Mutations in a minibinder against an Oceanospirillum DUF1499 protein

The binder covered a surface formed mostly by loops on its target, a DUF1499 domain-containing protein from Oceanospirillum. This surface mixed nonpolar side chains with exposed backbone and a few charged residues. All structures and binding effects described here were computed, and none were measured.

Target sequence: MLKCAYLKTSLSILAIITFLSGCMHHVPELGVQNNRLSPCPETPNCVNSHPETPDSQKVAPIFYTAKQSLAYARLEKLLRSHEDAIIVSREPNLYLRADFRTPILGFIDDVEFFFQVPGVIAVRSASRIGYSDLGTNRRRIEKLRKEFSVVIAEPDTSDASIERALLTE

Starting binder, 63 residues: MRRLSPEERAELLRLMEEVFKRMGVTDPETARRWFEAFLSQLPDDITFEEAKRLIERILEYFR

The predicted pose of the binder on its target:
């Protein structure tokens, strides 16, 4: 009697645990691996600047002309100016990751920046959960790229006309 | 009249394609989209010579 009731309870608990374990593996692989940002999953809630990215998920990178350390500092400052963004991982002069929170439901998007090659910042923006982002991740990268601007090198450069053009509002 | 002419844009694209090749971009449509993204980071009244100098700075990084 008691053992049969316990066995039925144990089987139900084991089935629930097995089902929940299947859901726990949905942690996106973030960071730099093999000198690139991770590929997008097949869901329409991710954009990536890597050239091999499918066209529906492909987004342009961010460009800069300054020293890498200055471009990195500018990017960090830009991200900190966004109230909906929290920087959660840093590798100095190489990598930034920020959590972007949506204002209505508090969904989190993982936004990554990798100074992979000089003059170019590789980008990835992906929703942590769900299927469709309604274009949010693409629009975010496009907005950040415009806000970043092409950064001119140190003020003592001889090309004052380019500095003037980029510093004028 | 402050915008780059079609001929100026074509020349800037040719220069920027060298950067794109070093990034592994060989598809012409992707190159065009990346170039438009690059231009979106520039002041609206940038001159051809100013834009050319910015591209040349990026290329110097690959030396």
């Amino acid at each position: 009697m008691l053992k049969c009731a316990y066995l039925k309870t144990s089987l139900s608990i084991l089935a629930i645990i097995t089902f929940l374990s299947g859901c726990m593996h949905h942690v996106p692989e973030l960071g730099v691996q093999n000198n690139r940002l991770s590929p997008c999953p097949e869901t329409p809630n991710c954009v990536n600047s890597h050239p091999e990215t499918p066209d529906s998920q492909k987004v342009a990178p961010i460009f800069y002309t300054a020293k890498q350390s200055l471009a990195y500092a500018r990017l960090e400052k830009l991200l900190r100016s966004h109230e909906d963004a929290i920087i959660v991982s840093r590798e100095p002069n190489l990598y930034l990751r920020a959590d972007f929170r949506t204002p209505i439901l508090g969904f989190i998007d993982d936004v990554e920046f990798f100074f992979q090659v000089p003059g170019v910042i590789a980008v990835r923006s992906a929703s942590r959960i769900g299927y469709s982002d309604l274009g949010t991740n693409r629009r975010r990268i496009e907005k950040l790229r415009k806000e970043f601007s092409v950064v001119i090198a140190e003020p003592d450069t001889s090309d004052a006309s380019i500095e003037r053009a980029l510093l004028t509002e | 009249m402050r915008r780059l002419s079609p001929e100026e844009r074509a020349e800037l694209l040719r220069l920027m394609e060298e950067v794109f090749k070093r990034m592994g971009v060989t598809d012409p449509e992707t190159a065009r989209r990346w170039f438009e993204a690059f231009l979106s980071q520039l002041p609206d009244d940038i001159t051809f010579e100013e834009a050319k100098r910015l591209i040349e700075r990026i290329l110097e990084y690959f030396r």

In the starting model, binder M16, F20, F38 and Q41 gathered around target F63, and Q41 also hydrogen-bonded to its backbone. Binder W34 lay along target K58 to P61, while helix 3 covered target T65, A66 and V117 to G119. Each candidate was made from the best design so far, called the baseline, and compared with it. Mutations always refer to the binder.

(1) V25F/P43W was predicted to make the binder bind far worse. Both positions lay in loops, with binder V25 against target P51 and binder P43 against target A165. The variant could not be placed reliably, so its contacts offered no explanation. Added aromatic bulk or the loss of a loop-stiffening proline may have been responsible.

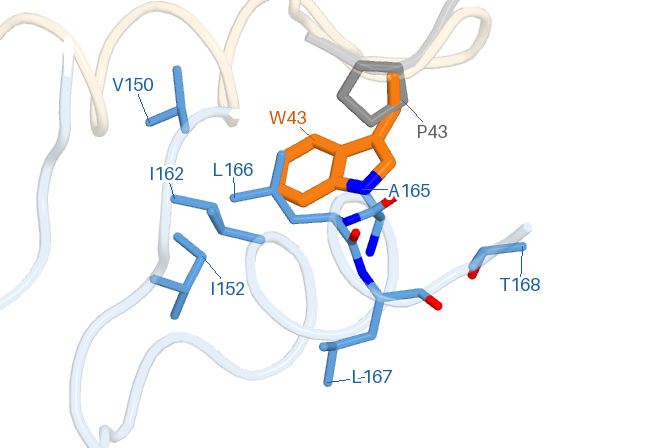
P43W overlaid on the baseline pose near target I162, A165 and L166, with the old side chain gray, the new one orange and target residues blue. Throughout, dashed lines are the polar contacts of just the one model drawn; the text counts only contacts that most of the models share.

(2) The T30D/Q41M variant was expected to bind much more weakly than the baseline. In helix 2, binder T30 had hydrogen-bonded to target K58, and binder Q41 to the backbone of target F63. No dependable pose emerged. Aspartate could in principle pair with lysine, whereas methionine cannot reproduce an amide's hydrogen bonds, but the two effects were not separated.

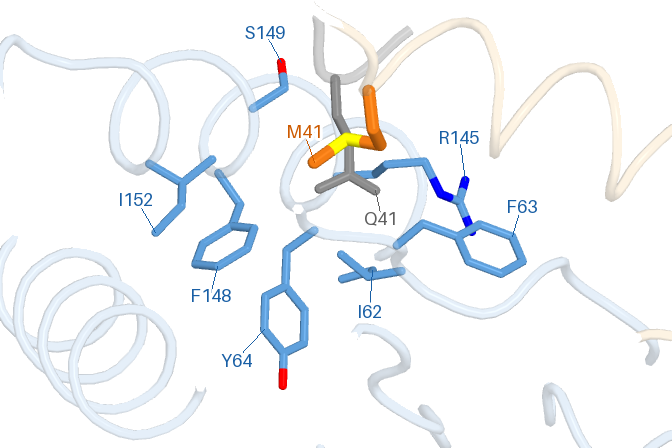
Q41M beside target I62, F63 and R145.

(3) Applied to the baseline, V19L/Q41Y strongly disfavored predicted binding. Binder V19, in helix 1, had only grazed target V120, while binder Q41 sat among target F63, R145 and V150. A tyrosine ring may have fitted that space poorly, although the modelled complex was too uncertain to show this. The starting design remained the baseline.

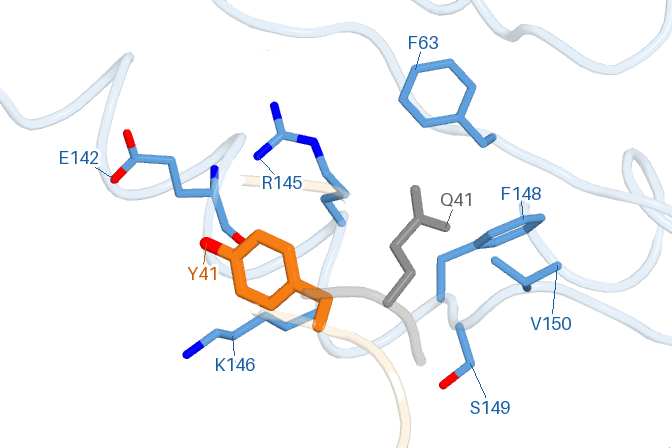
Q41Y overlaid on the baseline pose near target F63, R145 and V150.

(4) Predicted affinity for the R33L variant went up. The arginine, in helix 2, had scarcely reached target D55, whereas leucine rested against target K58 and V59. The gain plausibly came from added nonpolar contact and the removal of a positive charge near a lysine. Although binder Q41 and L42 lost their packing against target V150, R33L was carried forward.

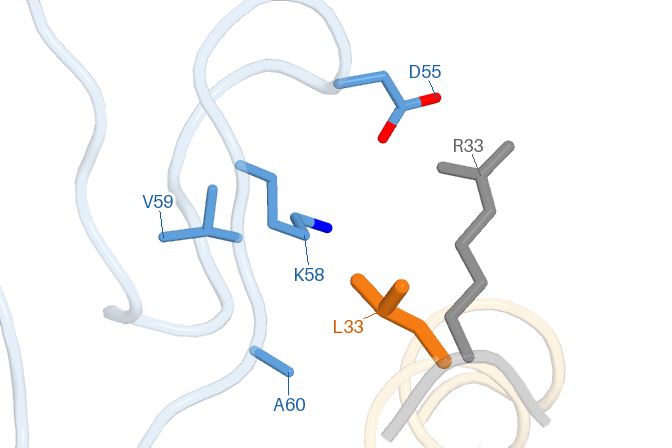
R33L beside target D55, K58 and V59.

(5) M16F/R57K made the binder bind worse in the prediction. In helix 1, F16 kept methionine's contact with target F63, but binder F20 lost its own. In helix 3, K57 lay against target T65, giving up the salt bridge that arginine had formed with target D159. That loss, along with binder D27 approaching the like-charged target D55, may explain the decline. The pair was not kept.

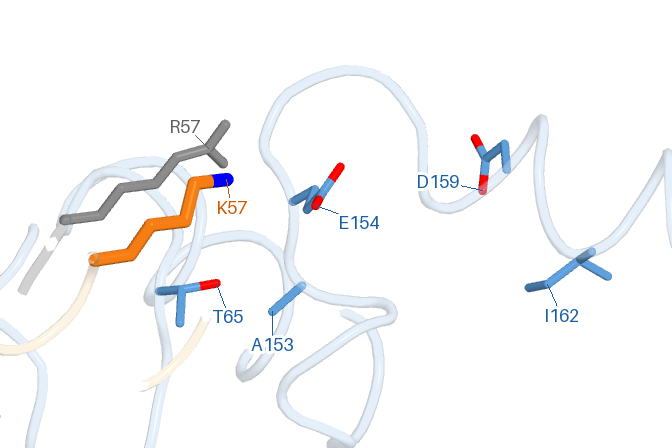
R57K beside target T65 and D159.

(6) The F38R/Q41M variant was expected to show far weaker binding than the baseline. Both original helix 2 residues had touched target F63, and the variant had no trustworthy pose. Placing a charge against that aromatic ring while removing a neighboring hydrogen bond was a likely cause, though neither mutation could be blamed alone.

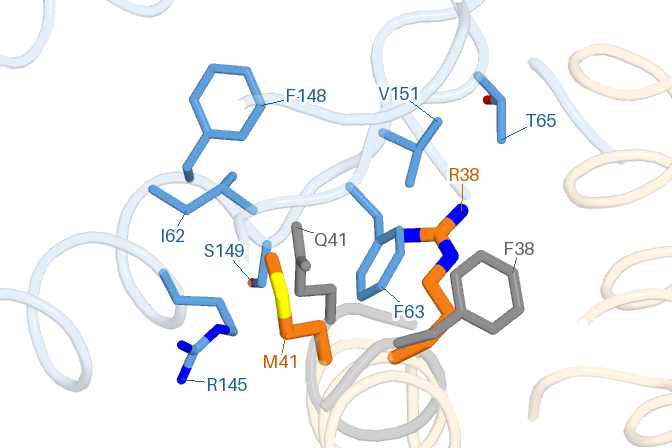
F38R/Q41M overlaid on the baseline pose near target F63, R145 and S149.

(7) On the baseline, V25I/I58Y was roughly neutral for predicted binding. Binder I25 preserved the loop's contact with target P51. In helix 3, Y58 retained isoleucine's contacts with target T65 and G119, reached target F63, and hydrogen-bonded to the backbone of target Y64 and G119. However, the binder shifted, parting its M16 from target F63 and its M23 from target V117. Gains and losses may have cancelled, and the baseline stood.

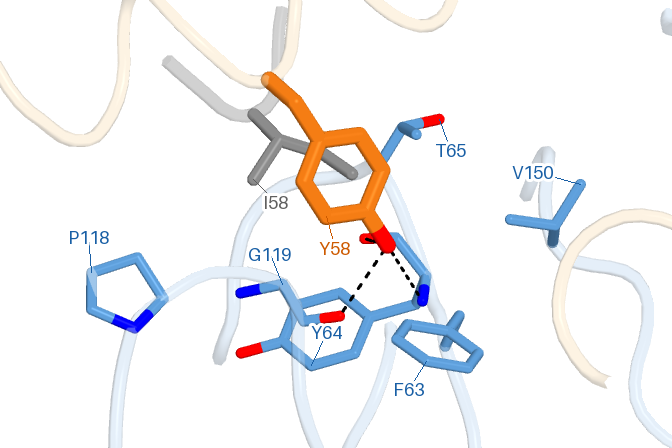
I58Y beside target F63, Y64, T65 and G119.

(8) For M16F/Y61K, predicted affinity rose. Binder Y61, in helix 3, had touched only target P118 in this baseline. K61 lay against target Y64, T65, P118 and G119 and hydrogen-bonded to the backbone of T65 and A66. A long, flexible chain ending in an amine appeared well suited to these loops. Binder F16 again met target F63 as binder F20 lost that contact. The contacts pointed to K61 as the source of the gain, but it was not tested alone. Both mutations were carried forward.

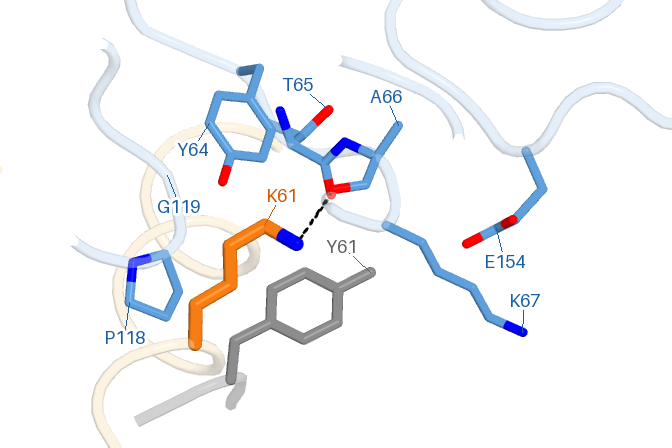
Y61K beside target Y64, T65, A66 and P118.

(9) A37G made no clear difference to how well the binder was predicted to bind. Alanine in helix 2 had rested on target R145, while glycine only brushed target A60 and R145. New contacts nearby may have compensated, including binder S40 against target K146 and a hydrogen bond from binder Q41 to the backbone of target F148. Alanine was retained.

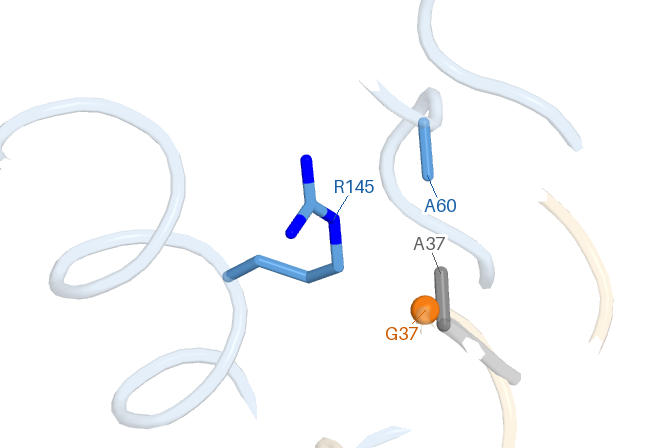
A37G beside target A60 and R145.

(10) The R53A/I58L variant was expected to bind on par with the baseline. Shortening binder R53, in helix 3, removed a hydrogen bond to the backbone of target L167 and packing against L167 and T168. Leucine at binder position 58 touched target G119 instead of T65, and binder F62 gained target V120. The contacts near the target's C-terminus may have been dispensable, or their loss was offset. Neither mutation was adopted.

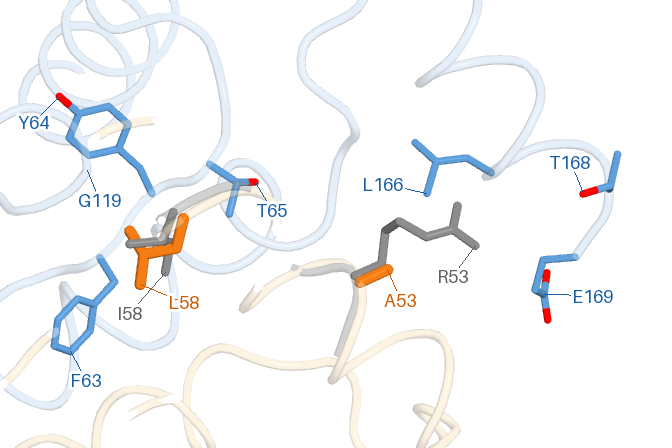
R53A/I58L with target T65, G119 and T168.

(11) Applied to the baseline, W34Y/L54A favored predicted binding. In helix 2, tryptophan had covered target P51, A60, P61 and F63. Tyrosine kept A60 and P61, added target K58, and hydrogen-bonded to the backbone of target S49, suggesting that a smaller ring with a hydroxyl suited this loop. In helix 3, binder L54 had contacted target T65 and L167, whereas alanine hardly reached T65. The mutations' separate contributions were unresolved, and both entered the baseline.

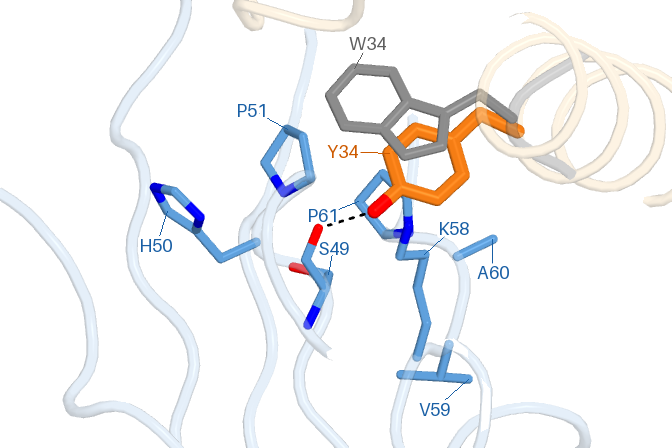
W34Y beside target S49, K58, A60 and P61.

(12) Predicted affinity for the Y34K/Q41F variant fell sharply. The mutations removed the binder's ring from target K58, A60 and P61 and replaced the side chains that had bonded to the backbone of target S49 and F63. No reliable complex was obtained, so the loss of these helix 2 anchors was only an inferred cause.

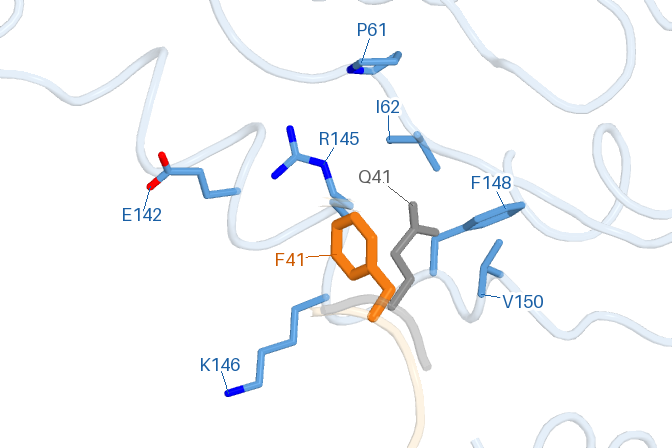
Q41F overlaid on the baseline pose near target I62, R145 and V150.

(13) M23E/Q41M was predicted to make the binder bind worse. In helix 1, E23 kept methionine's contact with target V120 but traded target P61 for V117, placing a charge among nonpolar side chains. Binder M41 still lay against target I62, F63 and R145, yet lacked glutamine's hydrogen bond to the F63 backbone. Methionine could therefore occupy this site in a model, and either the missing bond or the new charge may have caused the decline.

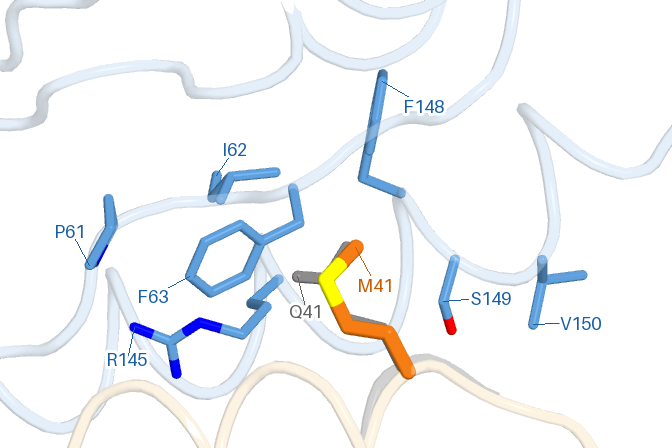
Q41M beside target I62, F63, R145 and S149.

(14) The I58L variant was expected to bind more weakly than the baseline. As in candidate 10, the side chain's contact moved from target T65 to G119. That earlier pair had been neutral, so the cost seemed to depend on context. With binder L54 now shortened to alanine, the isoleucine's contact with target T65 may have mattered more. Isoleucine was retained.

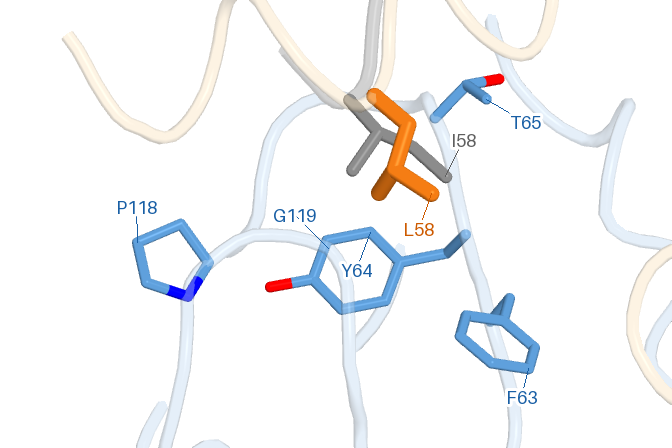
I58L beside target T65 and G119.

(15) Introduced into the baseline, Y34Q/L42M heavily disfavored predicted binding. Binder L42, in a loop, had made no consistent target contact, while binder Y34 had supplied both ring packing and the bond to target S49. Loss of the tyrosine was thus the likelier cause, but it was not isolated, and the variant's placement was too uncertain to interpret.

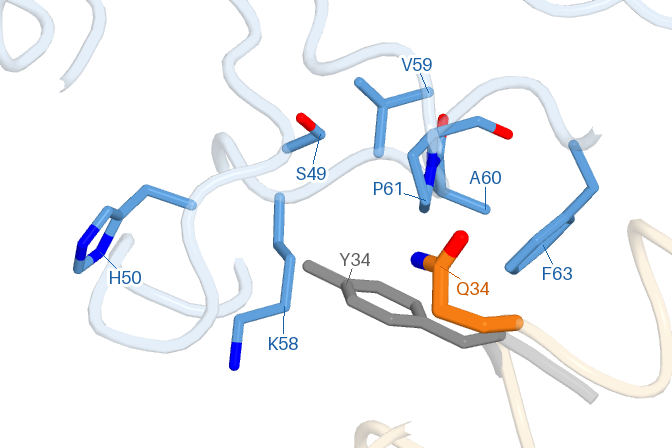
Y34Q overlaid on the baseline pose near target S49, K58 and P61.

(16) For F38I/Q41M, predicted affinity dropped steeply. Binder F38 had lain against target F63, with binder Q41 bonded to that residue's backbone. A shorter, branched isoleucine and a nonpolar methionine may have supplied neither interaction, although no credible pose was available to confirm this. The baseline was unchanged.

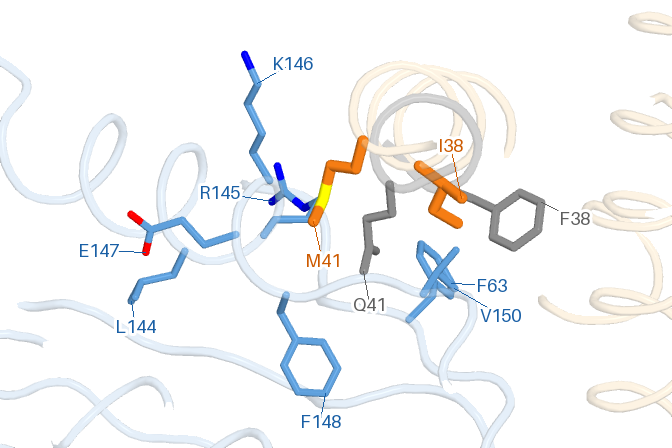
F38I/Q41M overlaid on the baseline pose near target F63, R145 and V150.

The best design was candidate 11, which carried M16F/R33L/W34Y/L54A/Y61K. It was predicted to bind far better than the starting design, and its interface was modelled with confidence.

Final binder: MRRLSPEERAELLRLFEEVFKRMGVTDPETARLYFEAFLSQLPDDITFEEAKRAIERILEKFR

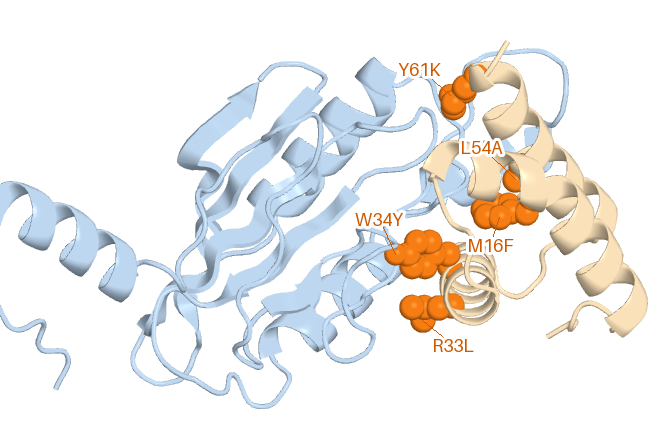
The final complex, with the target pale blue, the binder pale orange and the side chains that differ from the start as orange spheres.

Overall, the predictions favored nonpolar packing combined with hydrogen bonds to the target's loop backbone. Around target F63, the best design used phenylalanines at binder positions 16 and 38 and a glutamine at 41. Along target K58 to P61, the predictions favored leucine over arginine at binder position 33 and an aromatic ring at 34, where tyrosine also reached the backbone of target S49. Binder M23 supplied nonpolar contact with target P61 and V120. Near target T65 and P118, the preferred combination was isoleucine at binder position 58 and a long hydrogen-bond donor, lysine, at 61.

The predictions argued against replacing binder Q41, removing the ring at 34 or 38, placing a charge at 23, or putting large aromatics at loop positions 25 and 43. Each of those warnings rested on paired mutations. Only the predicted benefit of R33L and the predicted cost of I58L in the final design were effects traced to a single change.